Student: The target is a bacterial DUF2147 domain-containing protein.

Target sequence: MKKINFYWIFIIIISESIFASEATLLGYWLTSESIVQIKHCENELCAQIEYIFVKEGVDPKSILDSNNTNPELQSRSLIGINLFEGFKKDIDVNKSIKGGRIYSPKEGKFFKAKLSLLKNGDLKVEGCVLFICDGEEWKPLIVTINPDGSHTAVLKNATE

Starting minibinder: MAEARRRRRDDDDDEYTEVELPDGSTIYIYQNDDGDAYLIFVDPDGDEYLYDLGRNRLLRRRRR

This is the structural model for those sequences.
Amino acid sequence: MKKINFYWIFIIIISESIFASEATLLGYWLTSESIVQIKHCENELCAQIEYIFVKEGVDPKSILDSNNTNPELQSRSLIGINLFEGFKKDIDVNKSIKGGRIYSPKEGKFFKAKLSLLKNGDLKVEGCVLFICDGEEWKPLIVTINPDGSHTAVLKNATE
Amino acid sequence: MAEARRRRRDDDDDEYTEVELPDGSTIYIYQNDDGDAYLIFVDPDGDEYLYDLGRNRLLRRRRR
Repeated sequence: MKKINFYWIFIIIISESIFASEATLLGYWLTSESIVQIKHCENELCAQIEYIFVKEGVDPKSILDSNNTNPELQSRSLIGINLFEGFKKDIDVNKSIKGGRIYSPKEGKFFKAKLSLLKNGDLKVEGCVLFICDGEEWKPLIVTINPDGSHTAVLKNATE
Repeated sequence: MAEARRRRRDDDDDEYTEVELPDGSTIYIYQNDDGDAYLIFVDPDGDEYLYDLGRNRLLRRRRR
């Protein structure tokens, strides 16, 4: 008689809604010059630079945050810094995600951020000044960390 | 002619100065909470220019 069907409907609906929100953003992303991990940092999302693509013979950790407008931060490696600020847990991935800021290592400062999850699974990441926005599309990756500390990464939806 | 301080209702409480010029271009002057100052120029054709006033350089130029 009572077949758990009533609870199943509510549980499924709630799980799908939560899963479609912030969990969709978690994971590794390919940027134009790096690999970034989006993960939870306390009660916010953070985007930590995990790897930087460099020419043969260059140590990725030697790439410094040298453009930072704070001189005390200019000598830090870009590896390990957090690009996100102020993205709280209440995120609706079906809309443009606002309210946070993104750090530009090129400009050495934060900009208001706009994140948009695209239908192809890419994440459009923009920094804005008033109505002027610019950015790039991050591509989702599957990353394996090898025992020697090197990384192996493949595009999640790779073609060409 | 008249300078007006304007708040953006849609996004946040950013304050900026907007000046419309007779040729149809518009200038925006804006400073964020960190003290970074910017100038945006929109010419009559709709091309947008973003200048970082603290660094005296062009950050973006929209091509036609």

Tutor: All the structures and binding effects we discuss come from predictions rather than measurements.

Student: Say whether the binder mutations Tyr28Phe and Ile40Leu together raise predicted binding.

Tutor: They don't; they lower it. Phe28 still rests against target Phe131, and Leu40 keeps isoleucine's contacts with target Leu130, Phe131 and Ile132. The contacts don't explain the loss, and neither mutation can be singled out. The starting design remains the parent sequence.

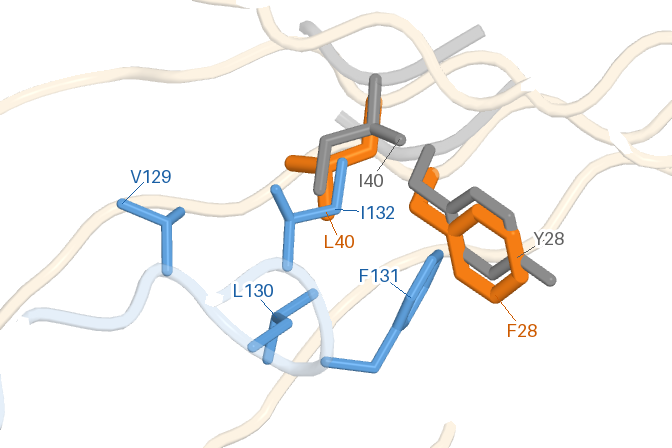
Ile40Leu and Tyr28Phe beside target Val129, Leu130, Phe131 and Ile132, with old side chains gray, new ones orange and target residues blue. Throughout, dashed lines are the polar contacts of just the one model drawn; the discussion ignores those that don't recur across predictions.

Student: True or false: Tyr28Asn would outperform the parent sequence.

Tutor: False, it is predicted to underperform badly. Tyrosine lays its ring against target Phe131, whereas the asparagine variant has no reliable bound arrangement. A short polar amide probably cannot replace that broad packing surface.

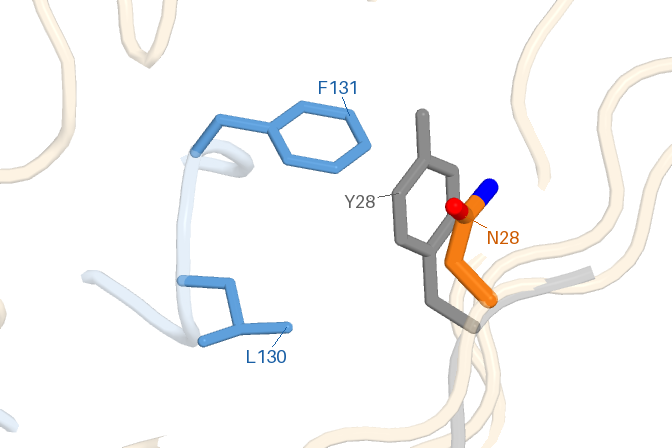
Tyr28Asn overlaid on the earlier pose, near target Leu130 and Phe131.

Student: How does Tyr28His fare against the parent sequence?

Tutor: Far worse, by prediction. Histidine keeps a ring where tyrosine meets target Phe131, yet the binder cannot be placed with confidence. That ring is smaller and more polar, so aromatic character alone seems insufficient.

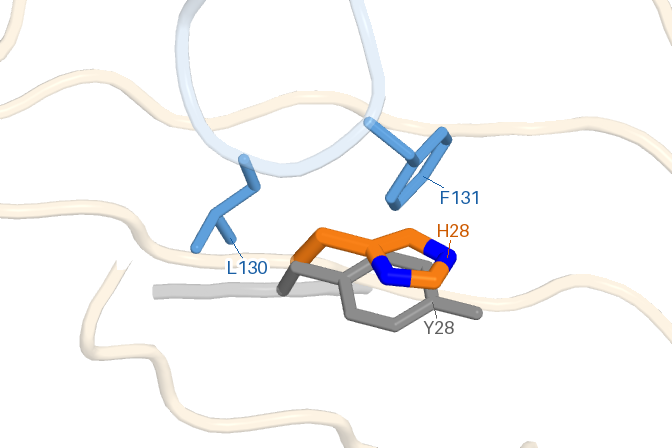
Tyr28His overlaid on the earlier pose, near target Leu130 and Phe131.

Student: Does Tyr28Leu with Tyr38Leu raise binding?

Tutor: It doesn't; predicted binding falls steeply. In the parent sequence, Tyr28 touches target Phe131, while Tyr38 hydrogen-bonds to target Lys109 and lies against Phe111 and Val129. The variant's placement is uncertain. Leucine offers neither a flat ring nor a hydroxyl, though either mutation could be responsible.

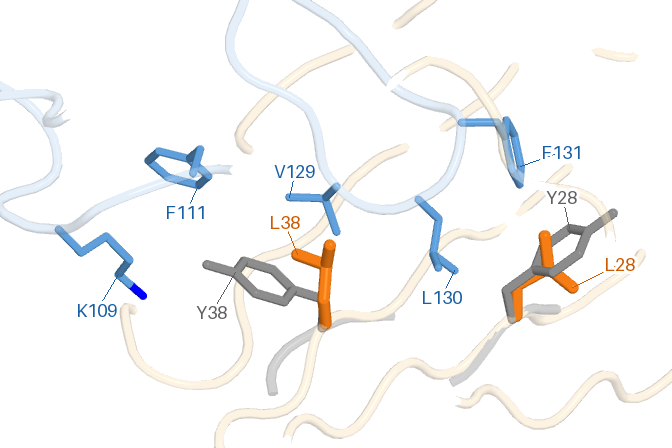
Tyr38Leu and Tyr28Leu overlaid on the earlier pose, with target Lys109, Phe111, Val129, Leu130 and Phe131.

Student: True or false: Leu50Asp with Arg60Ala would outperform the parent sequence.

Tutor: False, it is expected to do far worse, with no dependable pose. Binder Leu50 covers target Val129 and Ile132, and Arg60 touches Ile132 and hydrogen-bonds to the target's Cys133 backbone. Aspartate would put charge against hydrophobic side chains, and alanine lacks arginine's reach. Both may contribute.

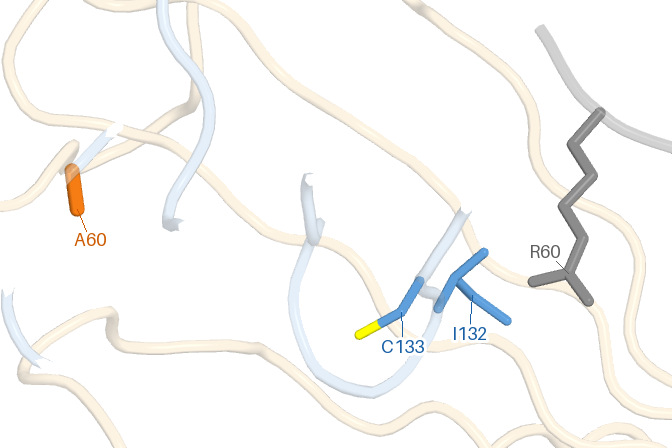
Arg60Ala overlaid on the earlier pose, near target Ile132 and Cys133.

Student: How does Ile40Met fare?

Tutor: It fares worse in the predictions. Isoleucine reaches from the binder's fourth strand to target loop residues Leu130 and Phe131 and neighboring Ile132. With methionine, the pose becomes doubtful. Both are hydrophobic, so isoleucine's compact, branched shape may be what counts.

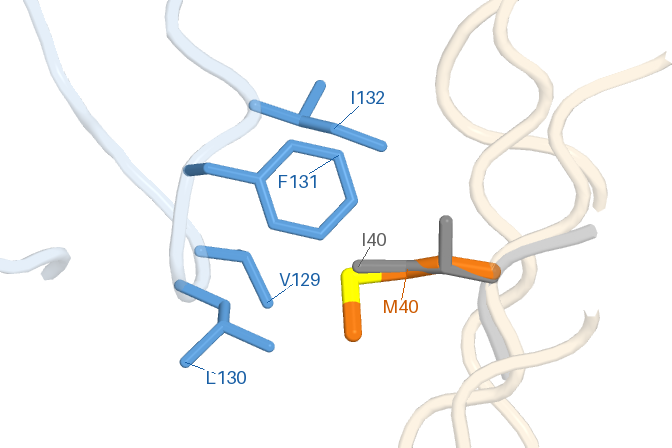
Ile40Met beside target Val129, Leu130, Phe131 and Ile132.

Student: Say whether Asp11Ser with Tyr38Val raises binding.

Tutor: It doesn't; modelled binding drops sharply, and no convincing complex emerges. Serine removes the loop charge that pairs with target Lys98. Valine removes the hydroxyl and ring that meet target Lys109, Phe111 and Val129. This variant cannot separate the two costs.

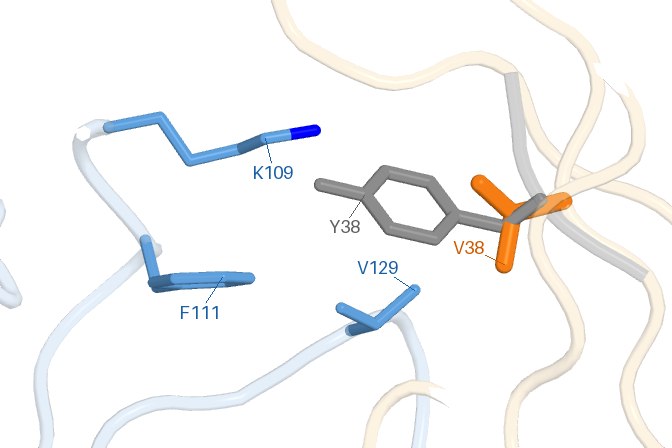
Tyr38Val overlaid on the earlier pose, with target Lys109, Phe111 and Val129.

Student: True or false: Asp36Trp with Glu48Tyr would outperform the parent sequence.

Tutor: False, the two roughly tie in predicted binding, so the parent sequence stays. Trp36 gives up aspartate's salt bridge to target Lys109 but still leans on it and reaches target Thr69. Tyr48 keeps glutamate's contact with target Ile132 but not Phe131. Binder Leu50 also loses Ile132, and binder Arg55 loses a hydrogen bond to the target's Glu107 backbone while escaping Lys109's like charge. Gains and losses may cancel.

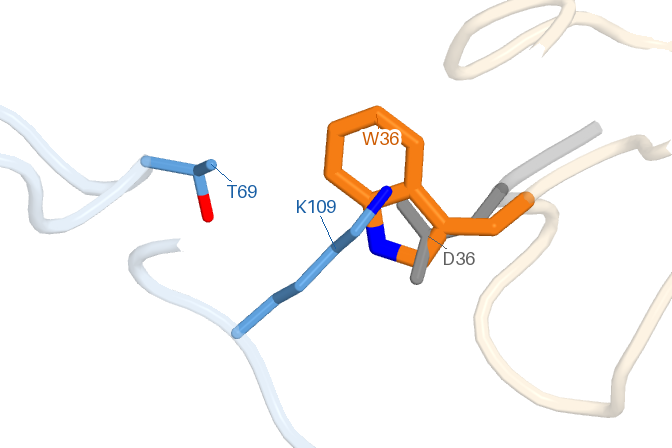
Asp36Trp beside target Thr69 and Lys109.

Student: How does Glu48Ala with Arg55Lys compare?

Tutor: It is predicted to fare better, and becomes the parent sequence. Ala48 only grazes target Phe131 and Ile132, which glutamate presses against. Lys55, in a loop, just brushes target Thr69, giving up arginine's salt bridge to target Glu107 and hydrogen bonds to the Asn67 and Glu107 backbones. Binder Arg60 also loses its contacts. Perhaps it helps to remove an acid from a hydrophobic patch and ease repulsion with target Lys109, but neither mutation is isolated.

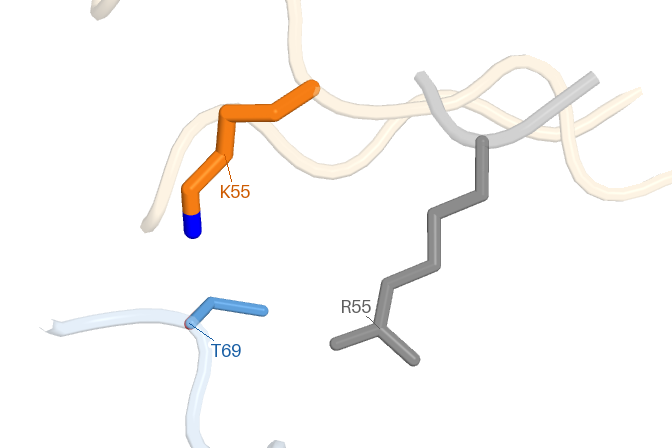
Arg55Lys near target Thr69, with the old binder overlaid on the new pose.

Student: Say whether Ile40Tyr raises binding.

Tutor: It doesn't; computed binding is far lower, and the placement is unreliable. Where isoleucine fits against target Leu130, Phe131 and Ile132, a bulky ring with a polar tip probably crowds the interface.

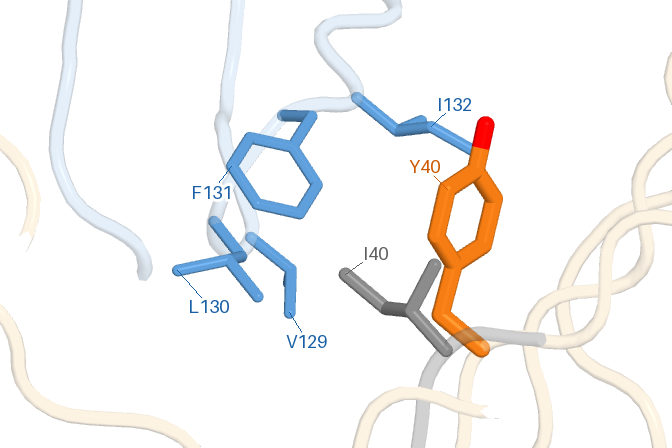
Ile40Tyr beside target Val129, Leu130, Phe131 and Ile132.

Student: True or false: Arg9Ile with Leu50Trp would outperform the parent sequence.

Tutor: False, it is predicted to fall far behind. Binder Arg9 lies along target Leu130, and Leu50 against target Val129 and Ile132, but the variant has no trustworthy pose. Tryptophan may be too large for leucine's place, although losing Arg9 could also matter.

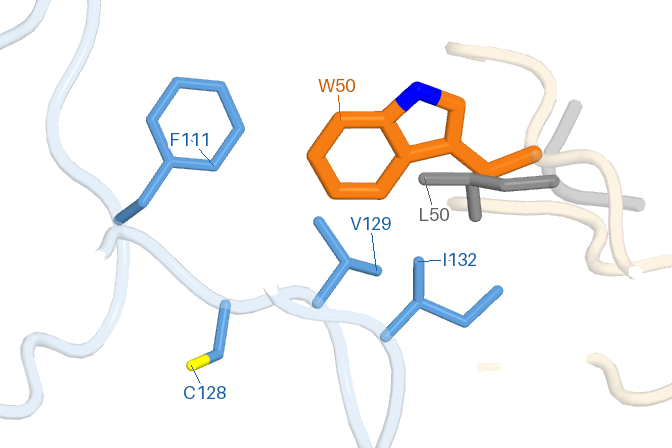
Leu50Trp among target Phe111, Cys128, Val129 and Ile132.

Student: Describe briefly how Asp12Thr fares.

Tutor: Better, by prediction, and it is carried forward. This loop position trades a salt bridge with target Lys112 for a backbone hydrogen bond to the same residue. Elsewhere, binder Asp36 and Lys55 gain salt bridges to target Lys109 and Glu107, respectively, and binder Arg60 regains target Ile132. The benefit may come from the wider interface settling.

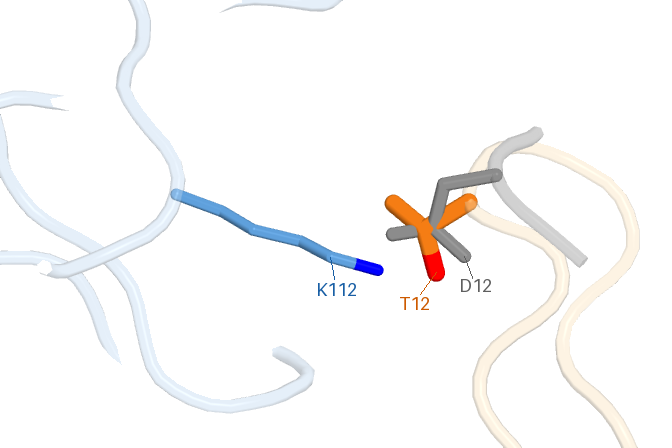
Asp12Thr beside target Lys112.

Student: Does Leu50Pro raise binding?

Tutor: It doesn't; it greatly lowers predicted binding. Proline retains target Ile132 but loses Val129, and the salt bridges from binder Asp36 and Lys55 disappear. With a constrained backbone and no amide hydrogen, proline probably distorts the binder's fifth strand.

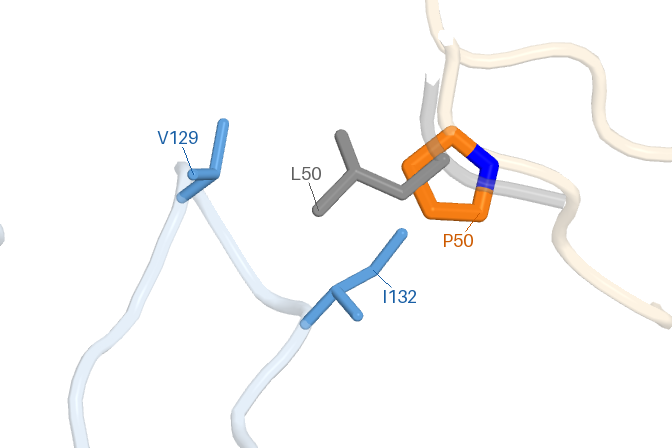
Leu50Pro beside target Val129 and Ile132.

Student: True or false: Tyr28Glu would outperform the parent sequence.

Tutor: False, it is expected to underperform. Glutamate only skims target Leu130 and Phe131, in place of tyrosine's packing against Phe131. Binder Ala48 picks up contact with Phe131, while binder Arg62 loses target Ile132. A charged group seems a poor match for this hydrophobic loop.

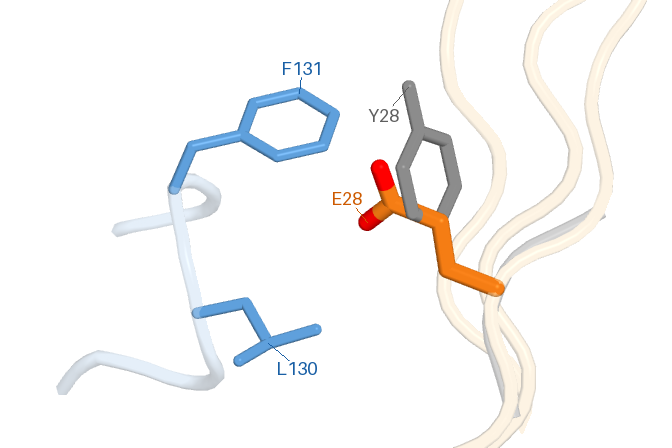
Tyr28Glu near target Leu130 and Phe131.

Student: How does Arg60His fare?

Tutor: It fares better in the predictions and joins the parent sequence. At this stage Arg60, on the binder's sixth strand, touches target Ile132 and Asp134 and forms a salt bridge with the latter. Histidine touches both and hydrogen-bonds to Asp134 instead, while binder Leu59 gains contact with target Phe111. The compact ring may let this strand sit more snugly.

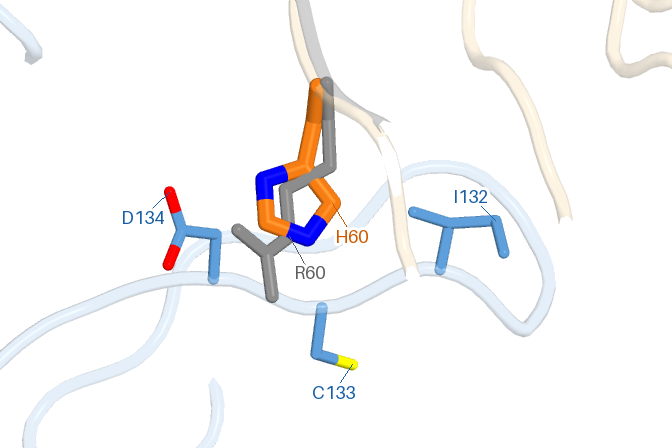
Arg60His beside target Ile132, Cys133 and Asp134.

Student: Say whether Asp34Pro raises binding.

Tutor: It doesn't; modelled binding is much weaker. Aspartate's salt bridge with target Arg101 goes, and proline makes no lasting contact. Binder Asp33 takes over the bridge and Asn32 hydrogen-bonds to the target's Phe110 backbone, but binder Leu59 leaves target Phe111. Proline may reshape the loop at a cost those replacements cannot cover.

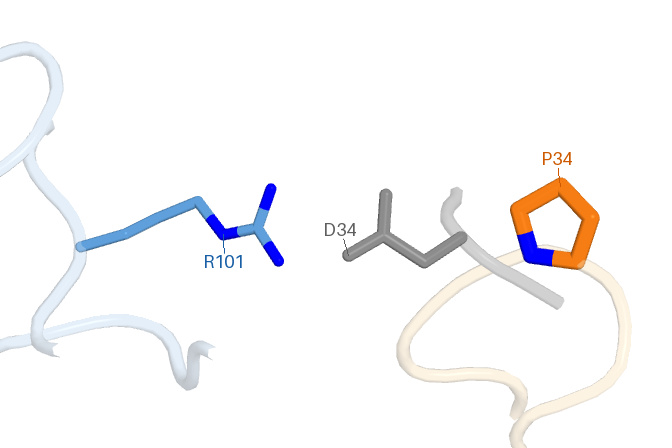
Asp34Pro near target Arg101.

Student: True or false: Tyr38Ile would outperform the parent sequence.

Tutor: False, it is predicted to do far worse, with no well-defined pose. Isoleucine cannot hydrogen-bond to target Lys109 or spread a ring over Phe111 and Val129. As a lone mutation, it shows that Tyr38 matters, without telling us whether ring or hydroxyl counts more.

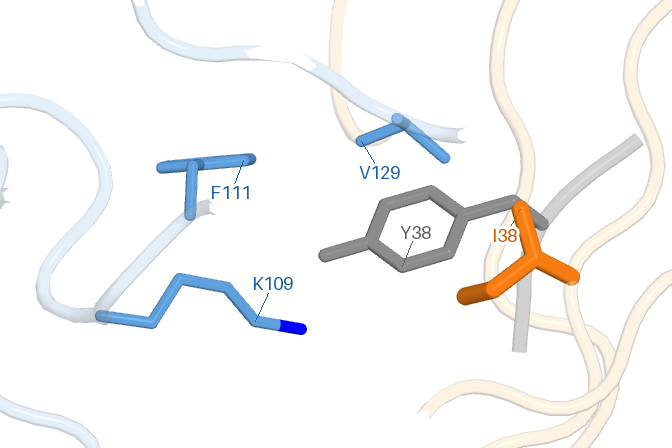
Tyr38Ile beside target Lys109, Phe111 and Val129.

Student: How does Tyr28Phe fare alone?

Tutor: About equally, by prediction, so tyrosine stays. Both rings lie against target Phe131, suggesting the hydroxyl is dispensable. That points to Ile40Leu as the liability in the first variant, though the parent sequence has since changed.

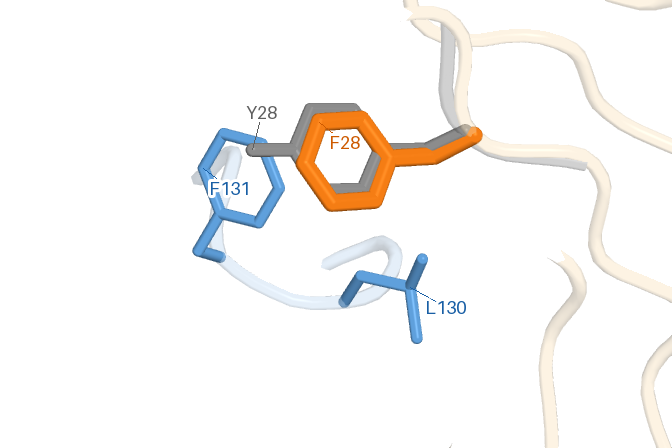
Tyr28Phe beside target Leu130 and Phe131.

Student: Which design comes out best overall?

Tutor: The one carrying Asp12Thr, Glu48Ala, Arg55Lys and Arg60His. It is predicted to bind far better than the start, with a confidently modelled interface.

Final sequence: MAEARRRRRDDTDDEYTEVELPDGSTIYIYQNDDGDAYLIFVDPDGDAYLYDLGKNRLLHRRRR

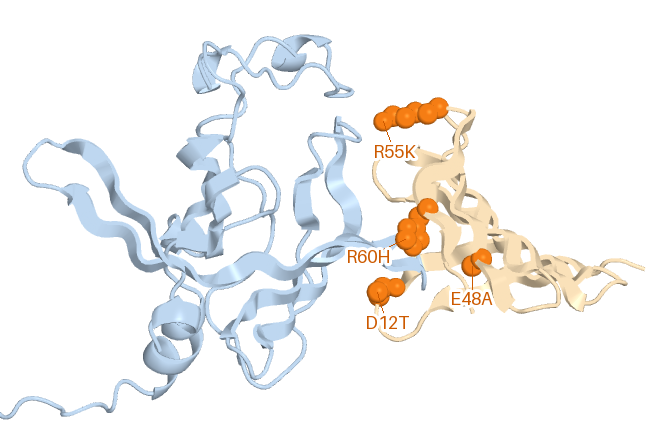
The final complex, with the target pale blue, the binder pale orange and side chains that differ from the start as orange spheres.

Student: What does this target want from a binder?

Tutor: The predictions favor closely fitted hydrophobic side chains over the target's Val129 to Ile132 stretch and Phe111. On the binder, that means tyrosine or phenylalanine at 28, tyrosine at 38, isoleucine at 40 and probably leucine at 50. Binder Tyr16, Tyr30 and Val42 also pack there, though no variant tests them.

Around that patch, the favored design pairs opposite charges: binder Asp11, Asp14 and Asp34 with target Lys98, Lys112 and Arg101, respectively; binder Asp36 and Asp52 with target Lys109; and binder Lys55 and Arg57 with target Glu107. Not every salt bridge needs keeping, since threonine at 12 and histidine at 60 each do better without one. Alanine at 48 and lysine at 55 are favored as a pair.

The predictions argue against small polar or charged residues at binder position 28, aliphatic replacements at 38, longer or bulkier side chains at 40, and proline at 34 or 50. Charge or extra bulk at 50 also looks risky, though that evidence comes only from paired mutations.